A tryptophan near the N-terminus of a DUF5643 domain-containing protein from unclassified Paraclostridium marks the site for this 75-residue minibinder. It lies in a strand where aromatic side chains alternate with mostly polar ones. All structures here are computed, and each reported effect rests on a prediction of the interface rather than a measurement.

Target sequence: MNGEWVFEFKTDRKDLELDTKSLKLNQSFELGKDETITLKEYRTNALGPNIIYDRNIHNKDLVSYDIKLLGKDNLGNDVEFYLINANENKGKLTLSNLEENLDKNATELKLVPYAAKQPNTSGKMSDDFKKIGDAFTINLNELK

Starting binder: GEKAREIYIRFKGDYLITLLAADLEDGEIPFRVTIRHPGKVVNENGEDLTEEEEEELRERLRKIAYRIALQALLN

Structure prediction before any mutation:
Amino acid sequence: MNGEWVFEFKTDRKDLELDTKSLKLNQSFELGKDETITLKEYRTNALGPNIIYDRNIHNKDLVSYDIKLLGKDNLGNDVEFYLINANENKGKLTLSNLEENLDKNATELKLVPYAAKQPNTSGKMSDDFKKIGDAFTINLNELK
Amino acid sequence: GEKAREIYIRFKGDYLITLLAADLEDGEIPFRVTIRHPGKVVNENGEDLTEEEEEELRERLRKIAYRIALQALLN
Repeated sequence: MNGEWVFEFKTDRKDLELDTKSLKLNQSFELGKDETITLKEYRTNALGPNIIYDRNIHNKDLVSYDIKLLGKDNLGNDVEFYLINANENKGKLTLSNLEENLDKNATELKLVPYAAKQPNTSGKMSDDFKKIGDAFTINLNELK
Repeated sequence: GEKAREIYIRFKGDYLITLLAADLEDGEIPFRVTIRHPGKVVNENGEDLTEEEEEELRERLRKIAYRIALQALLN
């Protein structure tokens, strides 16, 4: 079986106006000497949760990183967020398992941040993740 | 389209996703999602997928493609 699938879809701009709840974040982490990231927002809607972060790039050598957050909810379920995409100013993470959502009864996430430099070889994925900060908590009861 | 966007999405595992979307004047957004796997896809026994396993995988990937593309489009 070849490893390529192409899907064509259509949506309407109005259908992207999803009812969204959010909470503010303010955790910062260093990516070596290259970049500081600051988590700014956890938001969720019918498509599931996203975590938005700001980028402050120190190293002009254009070093890019993959980001993940690993941990558990307060019910003991494993939770992982992974980078979807980023531009020069912001990045976005979502749940690594796109076929599931968080437990509806979860009220707290305890997460540890990891990063890996992106390989410069097309099609190669990052596999050298290192811890970049201490565990932090997201209190889902703060969603508004 | 009049305002096309191309987004490269990194996804856990070996799958790479490319999104190409157009934002049309009438409010429609046609989009195409290409999912690539850099290696050969095999079943749990390390063997080629059956036709049924291929169909099941394609349906799972179609749902994943839709969800992650909409998340990327939302900004």

The binder's second strand pairs with target residues G3 to T11, while its helix covers target W5, F7 and F9 and reaches the loops bearing L47 and L98. Each step mutates the parent, meaning the best binder so far, and is judged against it.

Step 1, R32D/R58Y/A65I, gives a much poorer predicted binder. In the binder's strand, R32 forms a salt bridge with target E8, whereas aspartate confronts that glutamate with a like charge. In the helix, Y58 keeps contact with target F7 but loses W5, and I65 meets the same phenylalanines as alanine. Repulsion is a plausible cause, though the mutations are not separated.

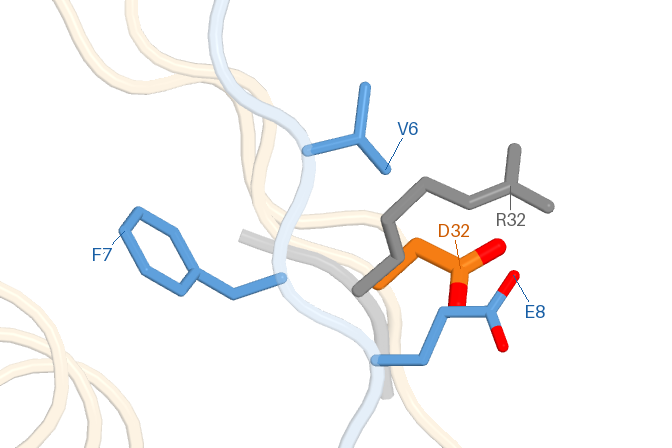
R32D beside target V6, F7 and E8, with the old side chain gray, the new one orange and target residues blue. Only one of the repeated predictions is pictured each time, with dashes for its possible hydrogen bonds; the text follows the consensus of the predictions, so the two can differ.

In step 2, A4I/K12P is a better predicted binder and becomes the parent. Both mutations lie in the binder's N-terminal loop, where position 4 has no steady target contact before or after. P12 retains the lysine's contact with target S96 and adds Y82. Proline sits well against aromatic rings and stiffens loops, which may help, but its share of the gain is unknown.

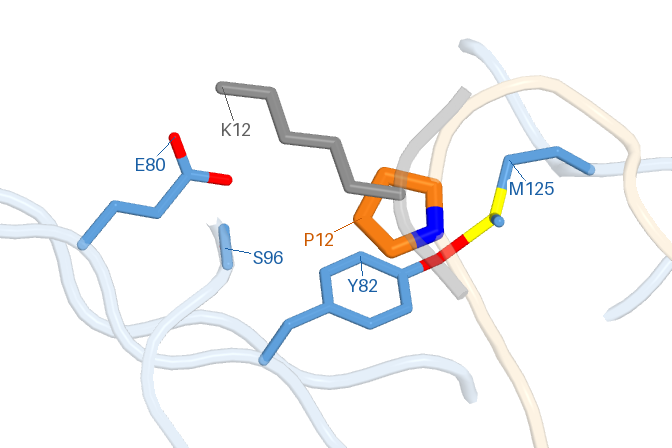
K12P with target E80, Y82, S96 and M125.

Step 3 introduces A65L/A72G into the helix and yields a much poorer predicted binder. L65 faces target F7 and F9 as alanine did, and G72 only grazes target K92. Both enlargements of position 65 accompany large losses, suggesting limited room, although glycine could also weaken the helix.

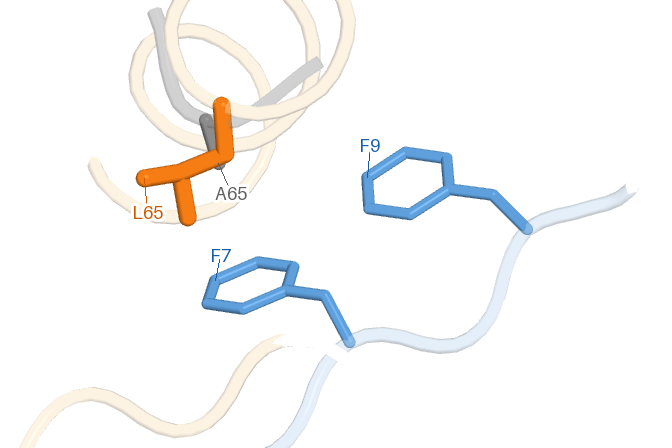
A65L with target F7 and F9.

With I7R/F31V/I35V, step 4 produces a better predicted binder, and all three mutations join the parent. In the binder's strand, V31 gives up the phenylalanine's side-chain contacts with target K10 and T11 but stays against F9, while V35 touches F7 as well as W5. Both keep their backbone hydrogen bonds. Loop residue R7 loses the isoleucine's contact with target N85 and only brushes the surface nearby. Compact, strand-favoring valines may fit the aromatic row better, though no mutation is isolated.

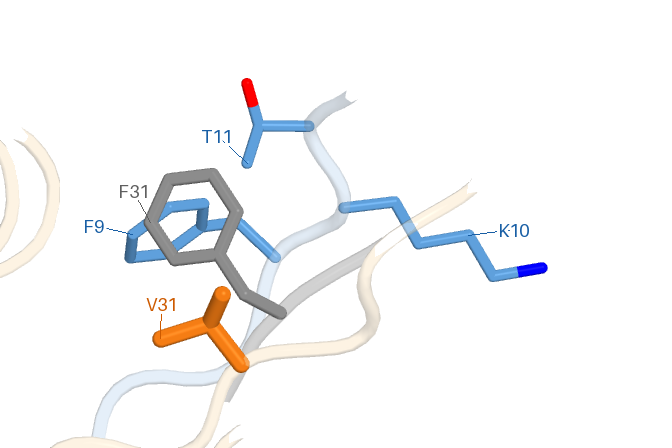
F31V with target F9, K10 and T11.

Step 5, E6D/D14E/R32M, is a much poorer predicted binder. The binder's loop loses a faint contact with target G123 at position 6 and most of its contact with M125 at position 14. Methionine at 32 still reaches target V6 but cannot form the salt bridge to E8. That loss, shared with step 1, suggests the positive charge matters.

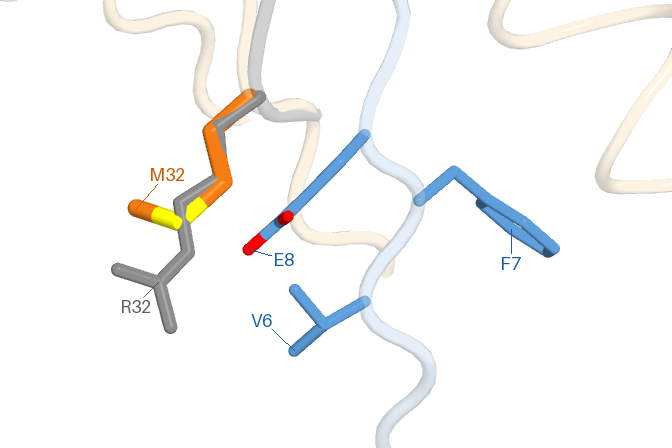
R32M with target V6, F7 and E8.

In step 6, L16F/V33T/L74Q is a comparable predicted binder, so the parent stays. F16, in the binder's first strand, adds target K124 to its contacts with G123 and M125. The hydroxyl of T33 adds a hydrogen bond to the backbone of target F7. Near the binder's C-terminus, Q74 loses target L18 but bonds to the backbone of target L16. New hydrogen bonds may merely offset the cost of taking polar groups out of water.

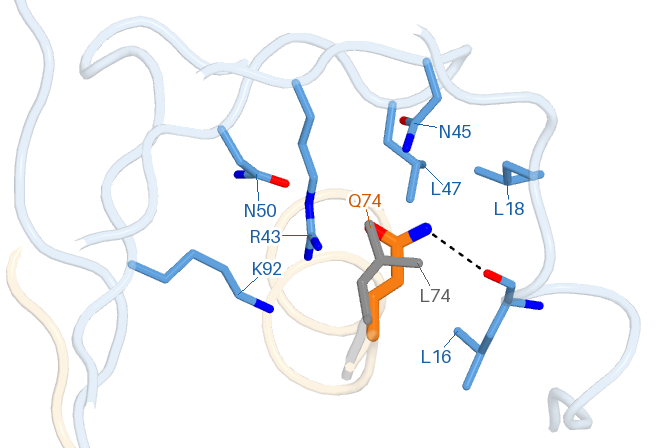
L74Q with surrounding target residues, including L16, L18 and K92.

V33T/R60I, in step 7, makes a much poorer predicted binder. T33 bonds to target F7 as before, but isoleucine at helix position 60 removes the salt bridge to target E99. Binder R67 also loses its hydrogen bond to the backbone of target E100. Since V33T was tolerated in step 6, R60I is the likelier cause.

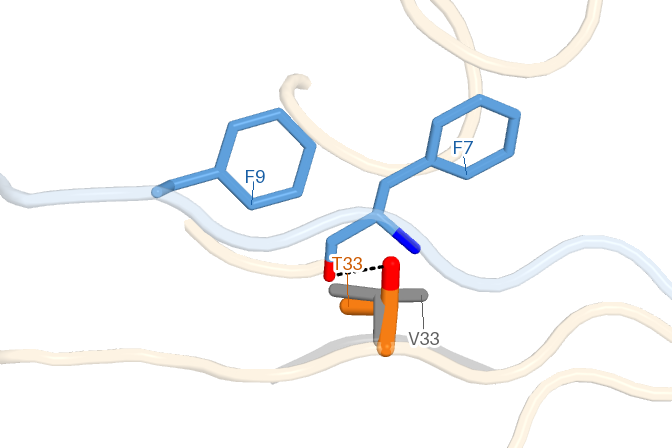
V33T with target F7 and F9.

Step 8 combines I9V/H37Y/R60K, and the result is a much poorer predicted binder. Loop position 9 has no steady target contact either way. Y37 preserves the backbone pairing with target G3 and adds side-chain contact with G3 and W5. K60 touches target E99 without forming the salt bridge, and binder R67 again lets go of E100. Charge alone may not replace arginine's reach and forked hydrogen-bonding group.

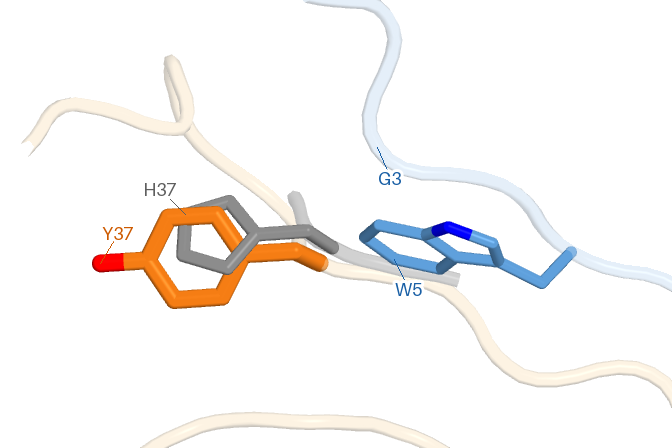
H37Y with target G3 and W5.

In step 9, D23E/R60I also gives a much poorer predicted binder. The longer acid in the binder's loop keeps the salt bridge to target R13, whereas I60 can only rest against target E99. Every replacement of binder R60 loses both that bridge and the neighboring R67 bond to target E100, suggesting that the two arginines hold this loop together.

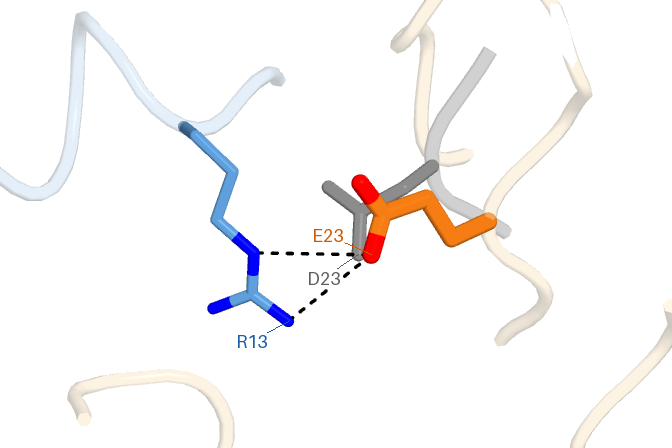
D23E with target R13.

Step 10, I29V/V33F/R67I, is a much poorer predicted binder. From the helix, R67 donates hydrogen bonds to target N101 and the backbone of L47, L98 and E100; isoleucine retains only nonpolar contact with L98. In the binder's strand, F33 stays paired with target F7, but V29 loses its pairing with T11, and the nearby bridges to target K10 and R13 disappear. Either damaged region could explain the decline.

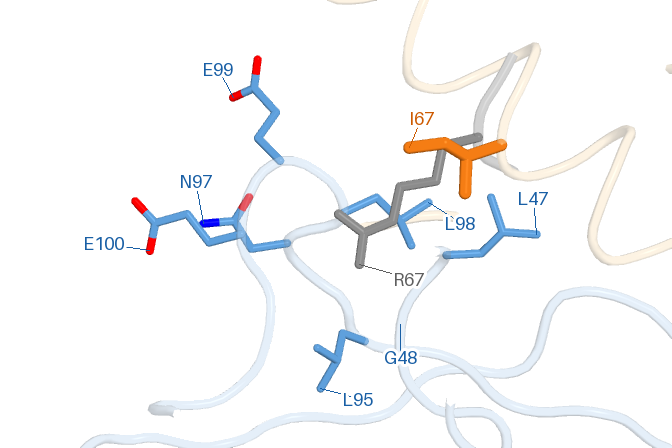
R67I with the target loops containing L47, L98 and E100.

A much poorer predicted binder follows from E2F/E28D in step 11. Binder position 2 makes no steady target contact with either side chain. The shorter D28 loses the salt bridge to target K10 and lies near the like-charged D12, while binder V31 and A69 lose contact with target F9. A disturbed fit along the strand is possible, though an indirect effect of E2F is not excluded.

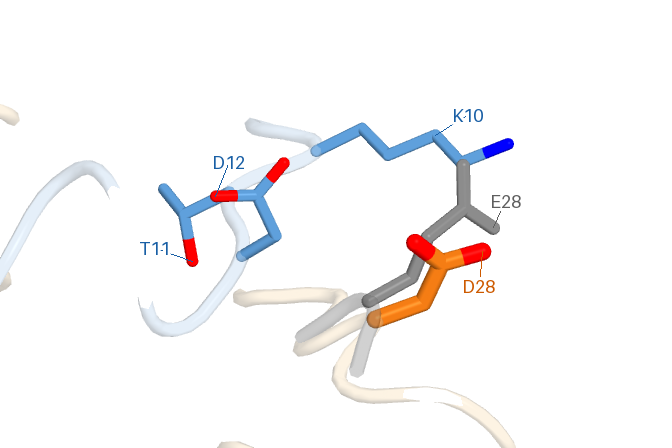
E28D with target K10, T11 and D12.

Step 12 places R5K/Y8H in the N-terminal loop and gives a much poorer predicted binder. Position 5 has no steady target contact before or after. Y8 lies against target Y82 and M125, and histidine holds neither. The larger, less polar ring probably suits this patch better.

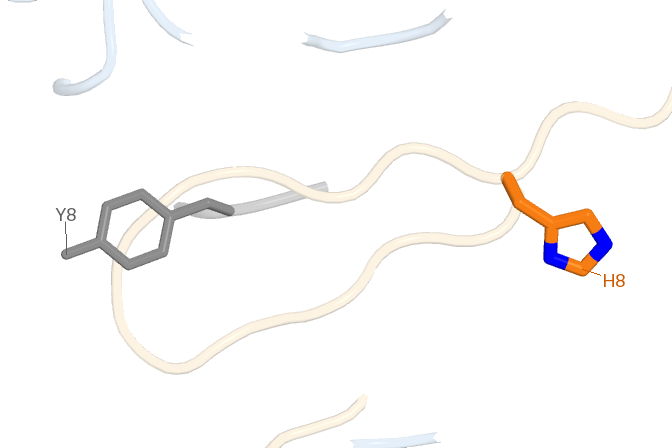
Y8H, with the old binder laid onto the new pose and no target residue close enough to be drawn.

In step 13, L16F/R36K/R58K is neither a better nor a poorer predicted binder. F16 still meets target G123 and M125, strand residue K36 meets E4, and helix residue K58 lies against W5 and F7. Lysine's long aliphatic stem appears to serve as well as arginine's at these positions.

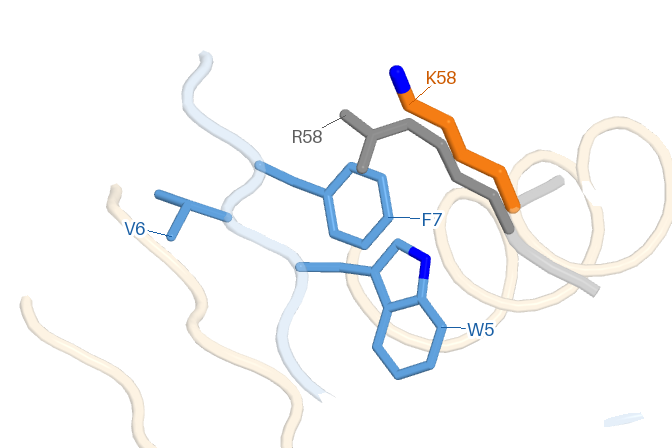
R58K with target W5, V6 and F7.

E6Q/V41Q/L61I, in step 14, is a poorer predicted binder. Q6 loses a glancing contact with target G123. In the loop after the binder's second strand, Q41 gains contact with target W5 but loses the backbone pairing with M1. I61 still touches target W5 and F7, although its branched side chain is less suited to a helix. Either of the latter changes could contribute.

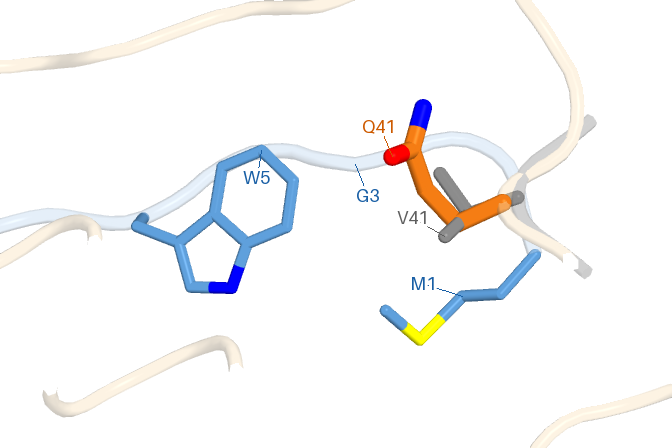
V41Q with target M1, G3 and W5.

Step 15, L16F/K40P, gives an essentially equivalent predicted binder. F16 keeps target G123 but loses M125, and loop residue P40 gives up the lysine's marginal contact with target M1. Across three combinations, phenylalanine at 16 appears tolerated without offering an advantage.

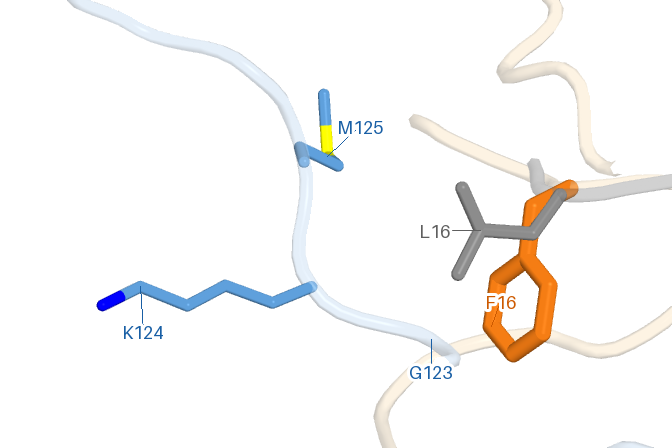
L16F with target G123, K124 and M125.

In step 16, R5Y/R10G/E28R is a predicted binder on a par with the parent. Y5 makes no steady target contact, and G10 sheds only faint ones with target E80, S96 and N97. R28 replaces the salt bridge to target K10 with a like-charge approach. That bridge therefore seems dispensable, and its loss alone is unlikely to explain step 11.

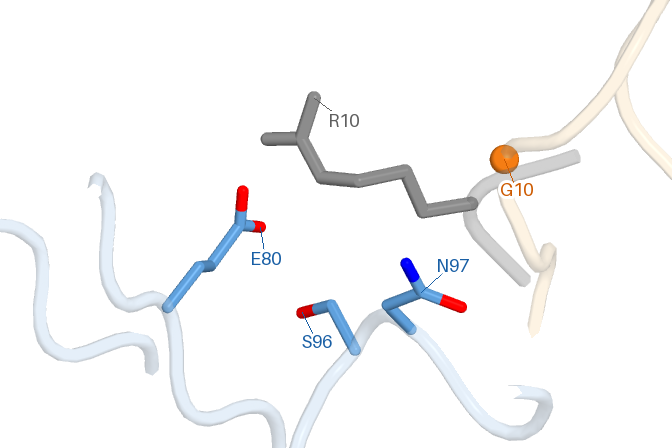
R10G with target E80, S96 and N97.

Step 17, D14A/L16H, yields a poorer predicted binder. Loop residue A14 loses contact with target M125, while H16 keeps it, adds K124 and hydrogen-bonds to the backbone of G123. The lost contact or the greater polarity at position 16 may outweigh the new bond.

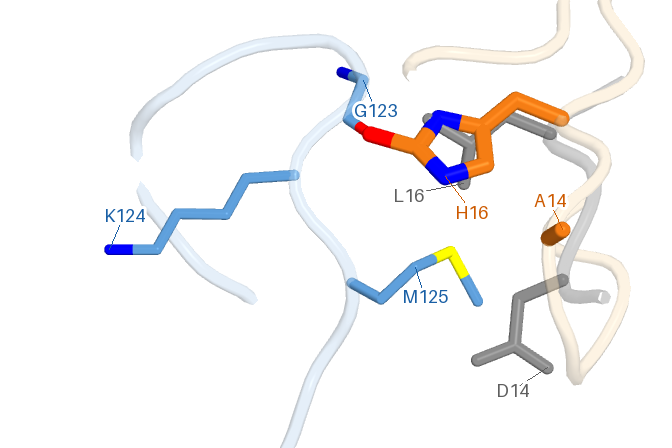
L16H and D14A with target G123, K124 and M125.

The best design is the parent from step 4, carrying A4I/I7R/K12P/F31V/I35V. It has a confidently modelled interface and is a much better predicted binder than the starting design.

Final binder: GEKIRERYIRFPGDYLITLLAADLEDGEIPVRVTVRHPGKVVNENGEDLTEEEEEELRERLRKIAYRIALQALLN

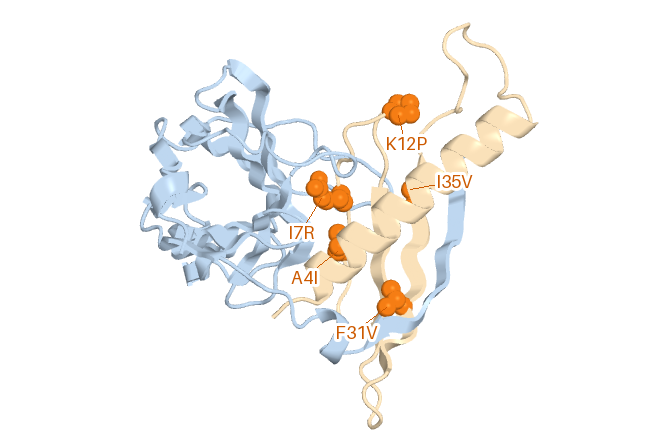
The final complex, with the target pale blue, the binder pale orange and side chains that differ from the start shown as orange spheres.

The predictions favor a binder that pairs its strand with target G3 to T11 and covers W5, F7 and F9 with compact nonpolar side chains: valine at binder positions 31 and 35, leucine at 61 and alanine at 65. They favor arginine at 32 for target E8, at 60 for E99, and at 67 for the backbone around L47 and L98 to E100. Near target Y82 and M125, they favor tyrosine at binder position 8, proline at 12, aspartate at 14 and leucine or phenylalanine at 16. Lysine appears acceptable at 36 and 58.

Because the mutations come in groups, these preferences are inferences. The changes they most disfavor are replacing R32, R60 or R67, enlarging position 65, shortening the acid at 28 and putting histidine at 8. An added contact or hydrogen bond does not by itself make a better predicted binder.